# Mutating a minibinder against a bacterial DUF393 protein

The target was a DUF393 domain-containing protein from bacteria, possibly represented here by a single domain.

Target sequence: MTAHVTVWFDGACPLCQREIALMRRLDRRGAIRFVDLRLPDATCPIDRAALLARFHAEENGRLLSGAAAFGAMWRAIPLLRPFGLLAGWPPLAPAFEVAYRRFLHLRPRLQKLFR

The site was mostly helical. It combined hydrophobic target residues, including L22, F70, W74, F83, F103 and L106, with acidic E19 and several arginines, among them R18, R102 and R109. The starting design was a 64-residue minibinder.

Starting sequence: DEEEAEEEVEEAFEELFRLEEEEEDPERPFFLRIAFAARVARELLRRGNPGAAVNAFLYYLFLL

Here is the predicted structure of the unmutated complex.
Amino acid sequence: MTAHVTVWFDGACPLCQREIALMRRLDRRGAIRFVDLRLPDATCPIDRAALLARFHAEENGRLLSGAAAFGAMWRAIPLLRPFGLLAGWPPLAPAFEVAYRRFLHLRPRLQKLFR
Amino acid sequence: DEEEAEEEVEEAFEELFRLEEEEEDPERPFFLRIAFAARVARELLRRGNPGAAVNAFLYYLFLL
């Protein structure tokens, strides 16, 4: 099975590196293609700054951002698929996006833990 | 309050990251995150802040 979902991440971000490393380990089928935005050969479907500002994923030819992008990544990993299905479910999707936006405010405090 | 909830979440993340560095099984870090998410969410519910509890649970899934 070739990669089904593409995700873009900031390889200079310690939290991103840790999370992507976990996702790579869980994605035993190789369903996810991970694109490191630090690399000069990174393929960017939109402006690089936009990819760095929010998490993005491409699923079935659709570019998703924020919580929806996490949903796509989780759906590609069997262990995480139930959470991915919930994140994409219309009644719950707004709640996931709200939590993602609040998480972005917490993120700088968490990055201090990696010094 | 909101600041106290964020401090609780931050402290739990610090503990989680230490435990994840010691774990070699790729699936164990995922289950540790679920356990920590549940612990923090339960504490915030006990304090009467269900909105913060939902957000805190999801933070452990959004580490990117």

All structures and binding effects below were computed, and experiments would be needed to confirm them. Each step mutated the best binder so far, called the running best, and was judged against it.

## Step 1: N to Q at position 55, F to M at 62, L to A at 63

Together, these mutations were expected to weaken binding. Neither the starting design nor the variant could be placed reliably on the target, so contacts offered no explanation.

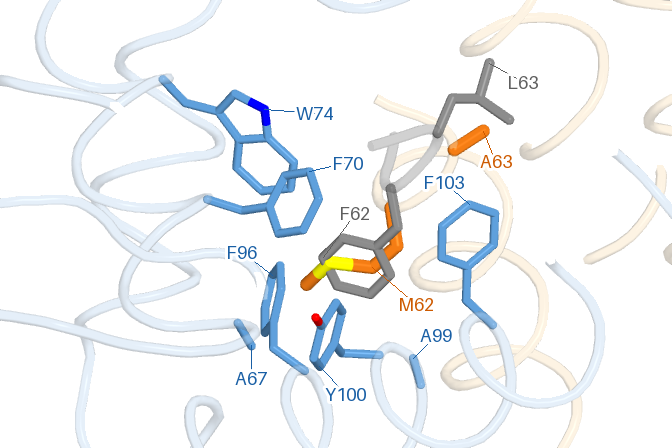
F to M at 62 and L to A at 63 (old side chains gray, new orange), with target residues including F70, W74 and F103 in blue. Here and below, any dashes link polar atoms that lie close in one sampled model; a bond that most other predictions lack is treated as absent in the text.

## Step 2: V to T at position 9, N to L at 55, F to P at 62

With these mutations, the design likely ranked below the running best as a binder. Its placement remained uncertain, and no single mutation could be blamed.

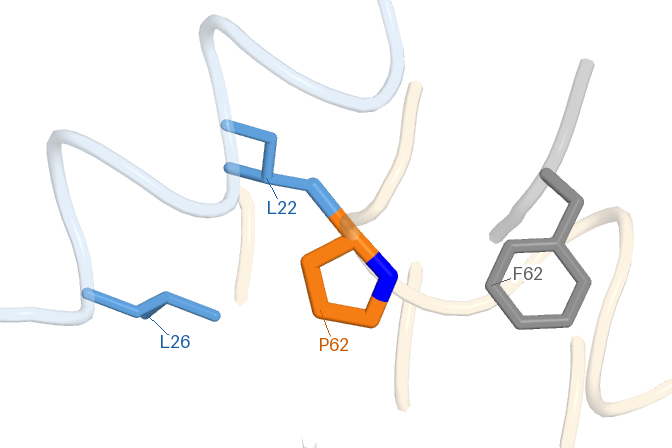
F to P at 62, with the old binder overlaid on the new pose and target L22 and L26 shown.

## Step 3: E to D at position 10

The binder with this shorter acidic side chain in helix 1 was predicted to bind less avidly than the running best. Again there was no dependable complex to interpret, and the starting design was retained.

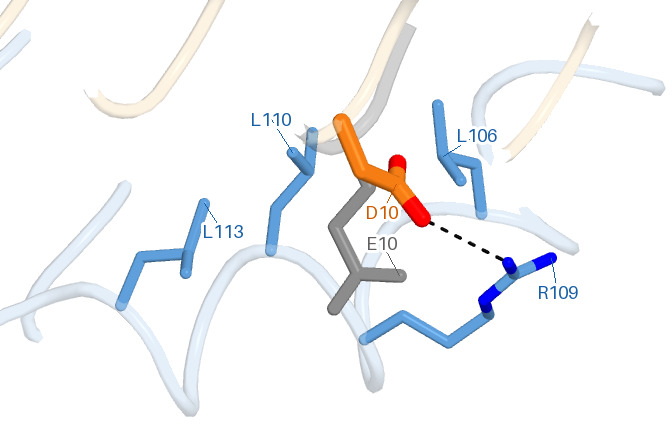
E to D at 10, with target L106, R109, L110 and L113.

## Step 4: P to Q at position 29

On this prediction, P to Q at position 29 made binding far stronger. The binder now adopted a well-defined position, with Q29 in helix 2 resting against target L22. Proline restricts the backbone and lacks the amide hydrogen used in helical hydrogen bonds, so removing it may have let helix 2 settle against the target. This variant became the running best.

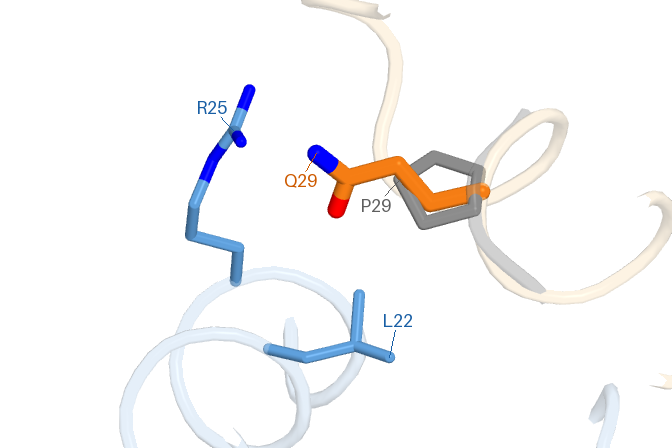
P to Q at 29, with target L22 and R25.

## Step 5: Q to Y at position 29

As a variant of the running best, the Y29 design was a weaker predicted binder. Tyrosine still touched target L22, but binder E10 lost contact with target L106, while binder F17 and E21 lost their packing and salt bridge, respectively, with target R18. The bulky ring may have shifted the binder enough to loosen helix 1, and Q29 was kept.

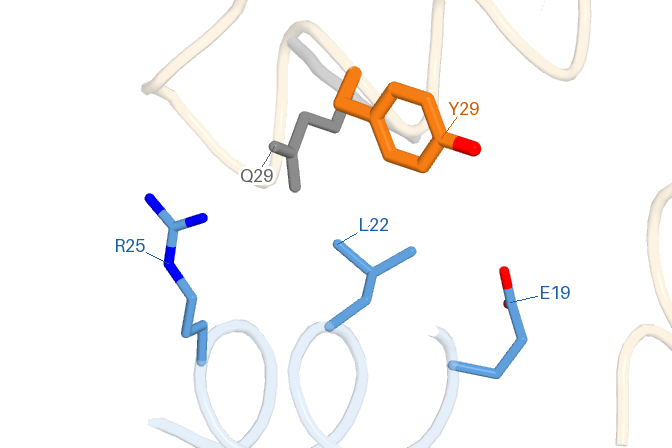
Q to Y at 29, with target E19, L22 and R25.

## Step 6: L to A at position 63

The computed consequence of L to A at position 63 was greatly weakened binding. In the binder's C-terminal loop, L63 had lain against target L15, E19 and F103, whereas alanine reached only E19. Other contacts rearranged too, but the simplest reading was that a methyl group could not fill the space leucine had occupied.

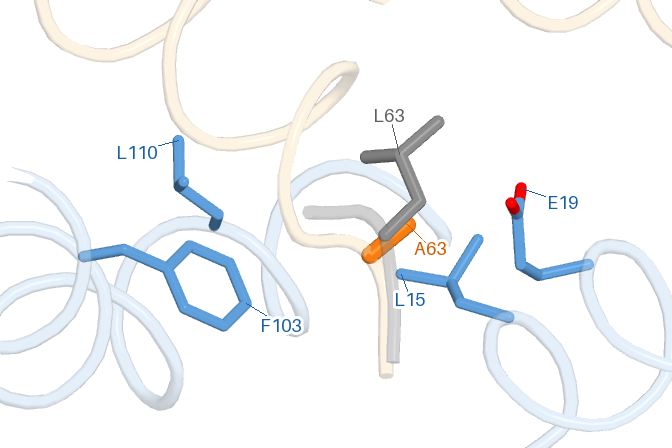
L to A at 63, with target L15, E19, F103 and L110.

## Step 7: E to S at position 10

E to S at position 10 was expected to weaken binding. Binder E10 had touched target L106 and formed a salt bridge with target R109. Serine still touched R109 but lost the bridge and the L106 contact. Since aspartate had also fared worse, the position probably benefited from both the reach and the charge of glutamate.

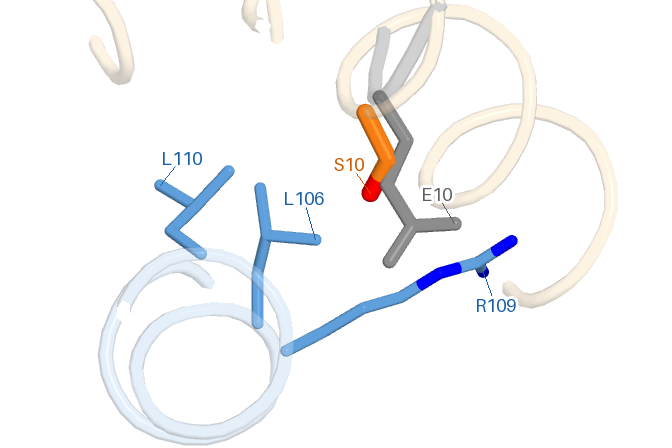
E to S at 10, with target L106, R109 and L110.

## Step 8: Y to K at position 59

With Y to K at position 59, the design likely ranked below the running best as a binder. Y59, in binder helix 3, had packed against target R102, F103 and L106. Lysine lost L106 and brought a positive charge close to R102, suggesting both repulsion and poorer hydrophobic coverage.

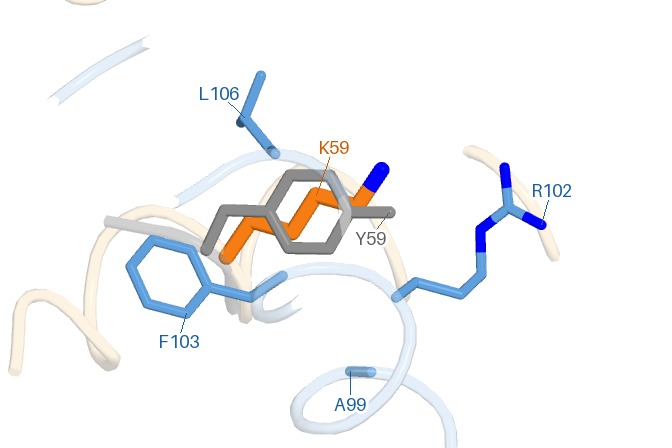
Y to K at 59, with target R102, F103 and L106.

## Step 9: I to D at position 34, L to I at 61, L to K at 64

The binder with these mutations was predicted to bind far less avidly, and it could no longer be placed with confidence. Previously, binder I34 and L61 had both touched target F83, while binder L64 had nestled among target C16, E19, I20, F55, F70 and M73. Introducing charges into these largely nonpolar surroundings was a plausible cause, although the mutations were not separated.

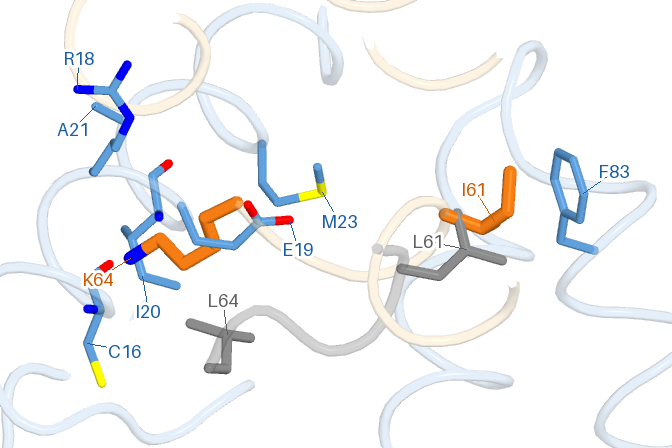
L to K at 64 and L to I at 61, overlaid on the earlier pose, with target residues including C16, I20 and F83.

## Step 10: I to L at position 34, F to M at 62, L to Q at 64

On this prediction, the combination made binding far weaker. Binder L34 preserved the contact with target F83, but M62 lacked phenylalanine's contacts with target A99 and F103. Binder Q64 lost target E19 and M73, along with a backbone hydrogen bond to target R107. A less securely seated terminal loop may have accounted for the decline.

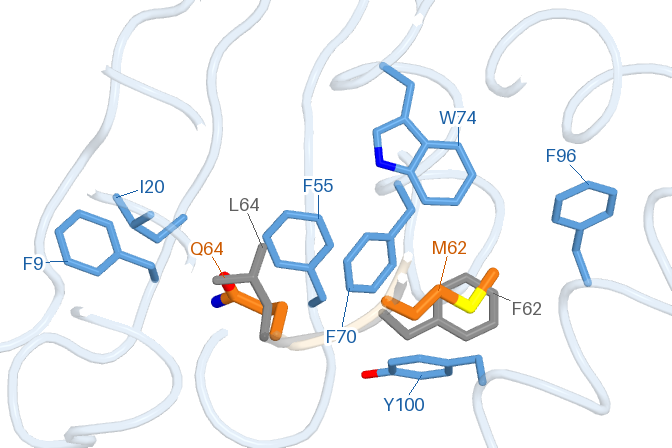
L to Q at 64 and F to M at 62, with target residues including I20, F55, F70 and W74.

## Step 11: E to D at position 10, P to Y at 26, Y to M at 59

As a variant of the running best, this design was a much weaker predicted binder, with no reliable placement. It altered contacts on every binder helix: E10 with target R109, P26 with target R25 and L26, and Y59 with target R102, F103 and L106. The step could not apportion the loss among them.

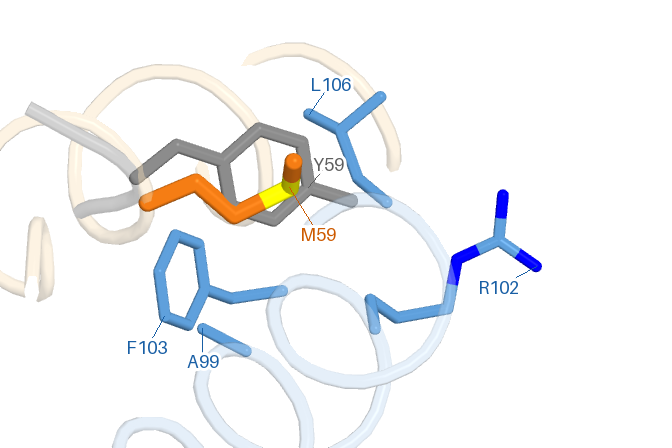
Y to M at 59, with target A99, R102, F103 and L106.

## Step 12: L to V at position 64

The modelled consequence of L to V at position 64 was weakened binding. Valine retained target E19, I20, F55 and F70 but lost C16, M73 and the backbone hydrogen bond to R107. Hydrophobicity alone seemed insufficient, as this pocket apparently suited leucine's longer reach.

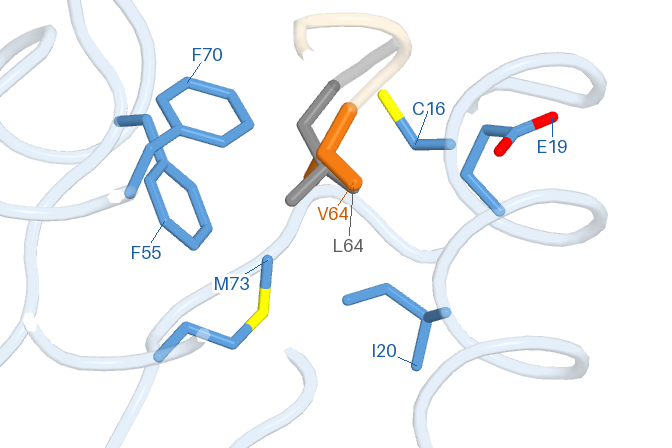
L to V at 64, with target residues including C16, I20, F70 and M73.

## Step 13: E to W at position 7, F to E at 17, I to W at 34

These mutations were expected to weaken binding severely, and the binder's placement became uncertain. Binder E7 had only grazed target R109, whereas F17 had packed against target R18, L113 and F114, and I34 against target F83. Losing the ring at 17 or crowding position 34 could have been responsible.

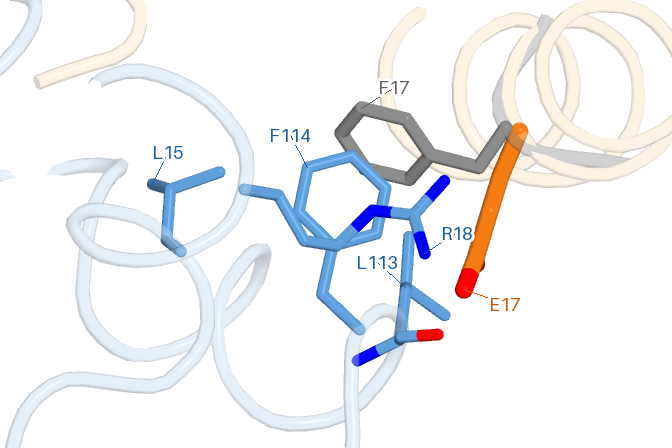
F to E at 17, with target L15, R18, L113 and F114.

## Step 14: E to D at position 2, E to Y at 6, F to M at 62

With these mutations, the design likely ranked above the running best as a binder. Binder D2 kept the salt bridge to target R102. Binder Y6 exchanged glutamate's bridges to target R102 and R109 for packing against H105, L106 and R109 and a hydrogen bond to the R102 backbone, while binder E3 took up a bridge to R109. Binder M62 remained among target F70, W74, F96 and Y100 but lost A99 and F103.

The broader packing of tyrosine may have helped, but no mutation was tested alone. All three were carried forward with Q29.

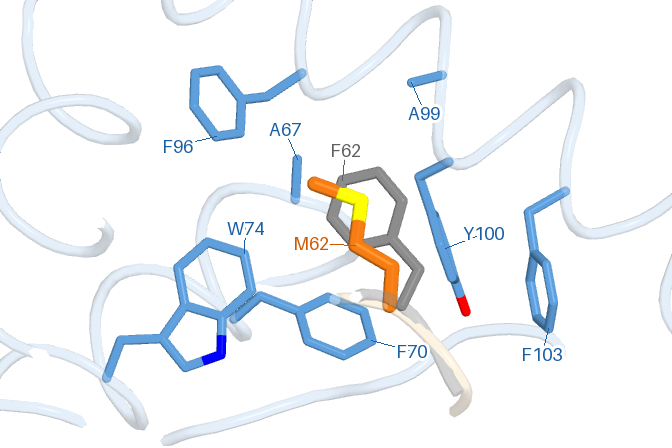
F to M at 62, with target residues including F70, W74, F96 and Y100.

## Step 15: E to K at position 14

The binder with E to K at position 14 was predicted to bind more avidly than the running best. Both side chains touched target L113 from helix 1. Elsewhere, binder F17 regained a backbone hydrogen bond to target R18 and binder L58 reached target A95, but salt bridges to target R18 and R102 disappeared. These mixed changes did not clearly explain the gain. K14 joined the running best.

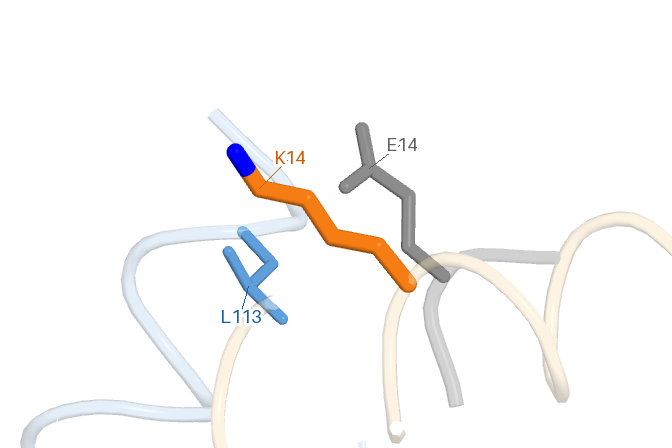
E to K at 14, with target L113.

## Step 16: L to A at position 63

On this prediction, L to A at position 63 again made binding far weaker. This time alanine touched target E19 and F103 just as leucine had, so the contact partners did not explain the loss. The smaller side chain presumably buried less surface in both backgrounds.

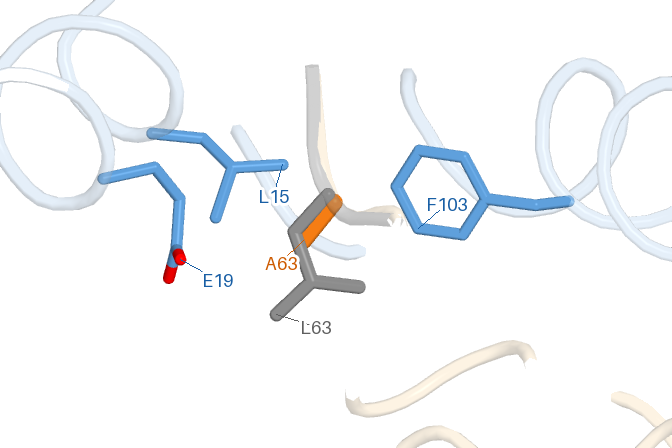
L to A at 63, with target L15, E19 and F103.

## Step 17: N to E at position 55

As a variant of the running best, the E55 design was a far weaker predicted binder. This helix 3 residue kept asparagine's contacts with target A99 and R102 and even added a salt bridge to R102, while binder L58 lost target A95. The contacts did not account for so large a drop. Possibly, stripping water from the carboxylate cost more than the bridge returned.

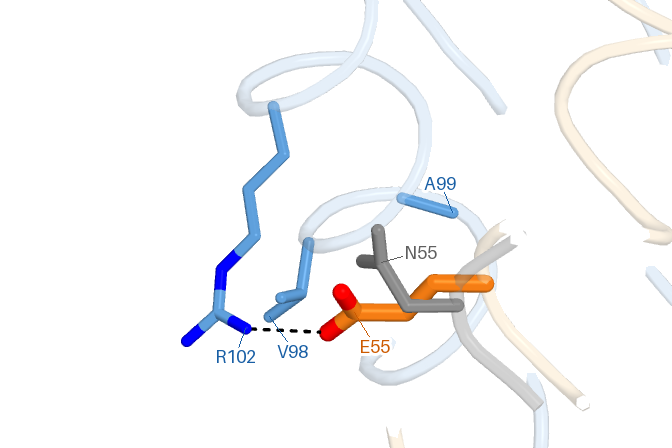
N to E at 55, with target V98, A99 and R102.

## Step 18: Y to M at position 59

The computed consequence of Y to M at position 59 was roughly preserved binding. Methionine kept target R102 and L106 and exchanged A99 for F103. A large, uncharged side chain thus seemed adequate, hinting that the loss in step 11 arose from the accompanying mutations or the different background. The running best retained Y59.

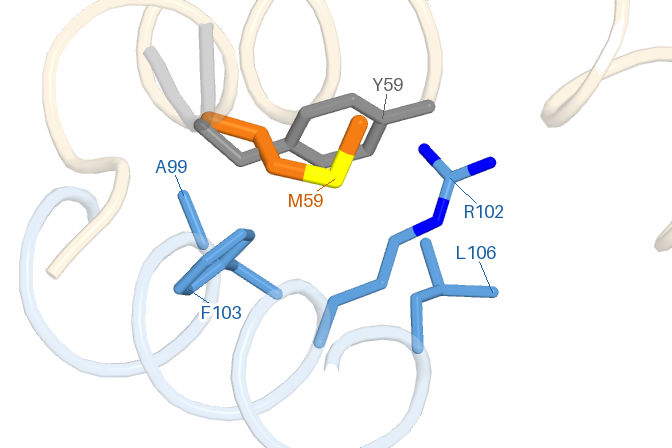
Y to M at 59, with target A99, R102, F103 and L106.

## Step 19: E to M at position 27, R to L at 33, L to W at 64

These mutations were expected to weaken binding sharply, and no dependable complex emerged. They removed the charges behind two salt bridges, binder E27 to target R28 and binder R33 to target E19. Tryptophan may also have been too large for the pocket around binder position 64, but the effects could not be separated.

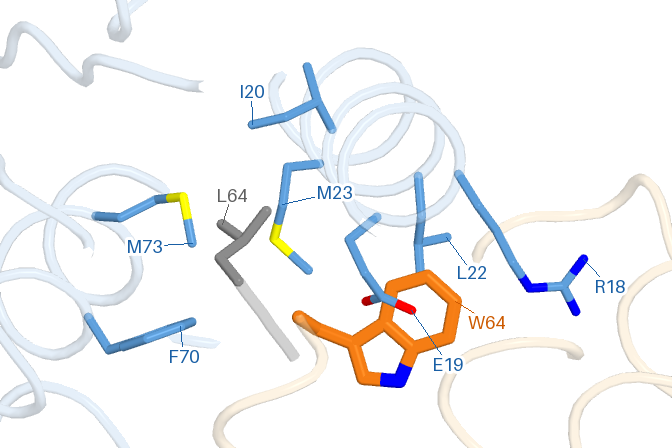
L to W at 64, overlaid on the earlier pose, with target residues including E19, I20, F70 and M73.

## The final design

The best design came from step 15 and ranked far above the start, with a confidently predicted interface. It carried E to D at position 2, E to Y at 6, E to K at 14, P to Q at 29 and F to M at 62.

Final sequence: DDEEAYEEVEEAFKELFRLEEEEEDPERQFFLRIAFAARVARELLRRGNPGAAVNAFLYYLMLL

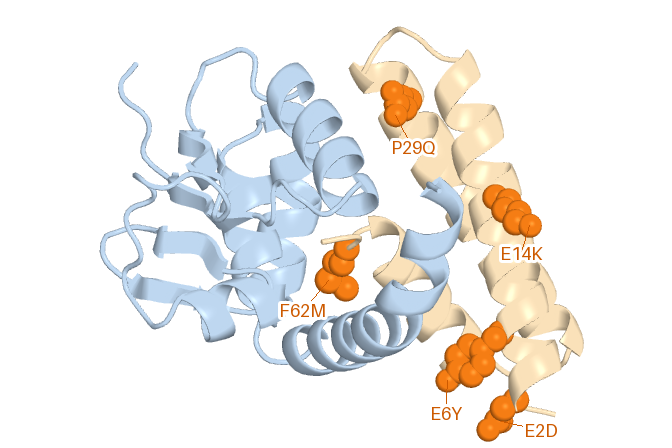
The final complex, with the target pale blue, the binder pale orange and side chains that differ from the start as orange spheres.

## What the predictions favored

The predictions favored a hydrophobic C-terminal loop on the binder: methionine or phenylalanine at 62 among target F70, W74, F96 and Y100, leucine at 63 against target F103, and leucine at 64 beside target I20, F55 and F70. In helix 2, they preferred glutamine at 29 to proline or tyrosine, while binder F30, F31 and I34 covered the nonpolar patch around target L79 and F83.

Along the target's arginine-rich C-terminal stretch, the favored binder residues were glutamate at 10, lysine at 14, asparagine at 55 and tyrosine or methionine at 59. Binder Y6 and F17 supplied aromatic packing, although neither position was tested alone.

The predictions argued against shortening binder residues 10, 63 or 64, and against lysine at 59 or glutamate at 55. Combinations that put charged or polar residues on hydrophobic contacts also fared poorly. Overall, well-fitted nonpolar packing appeared to be a better guide to predicted binding than an added salt bridge.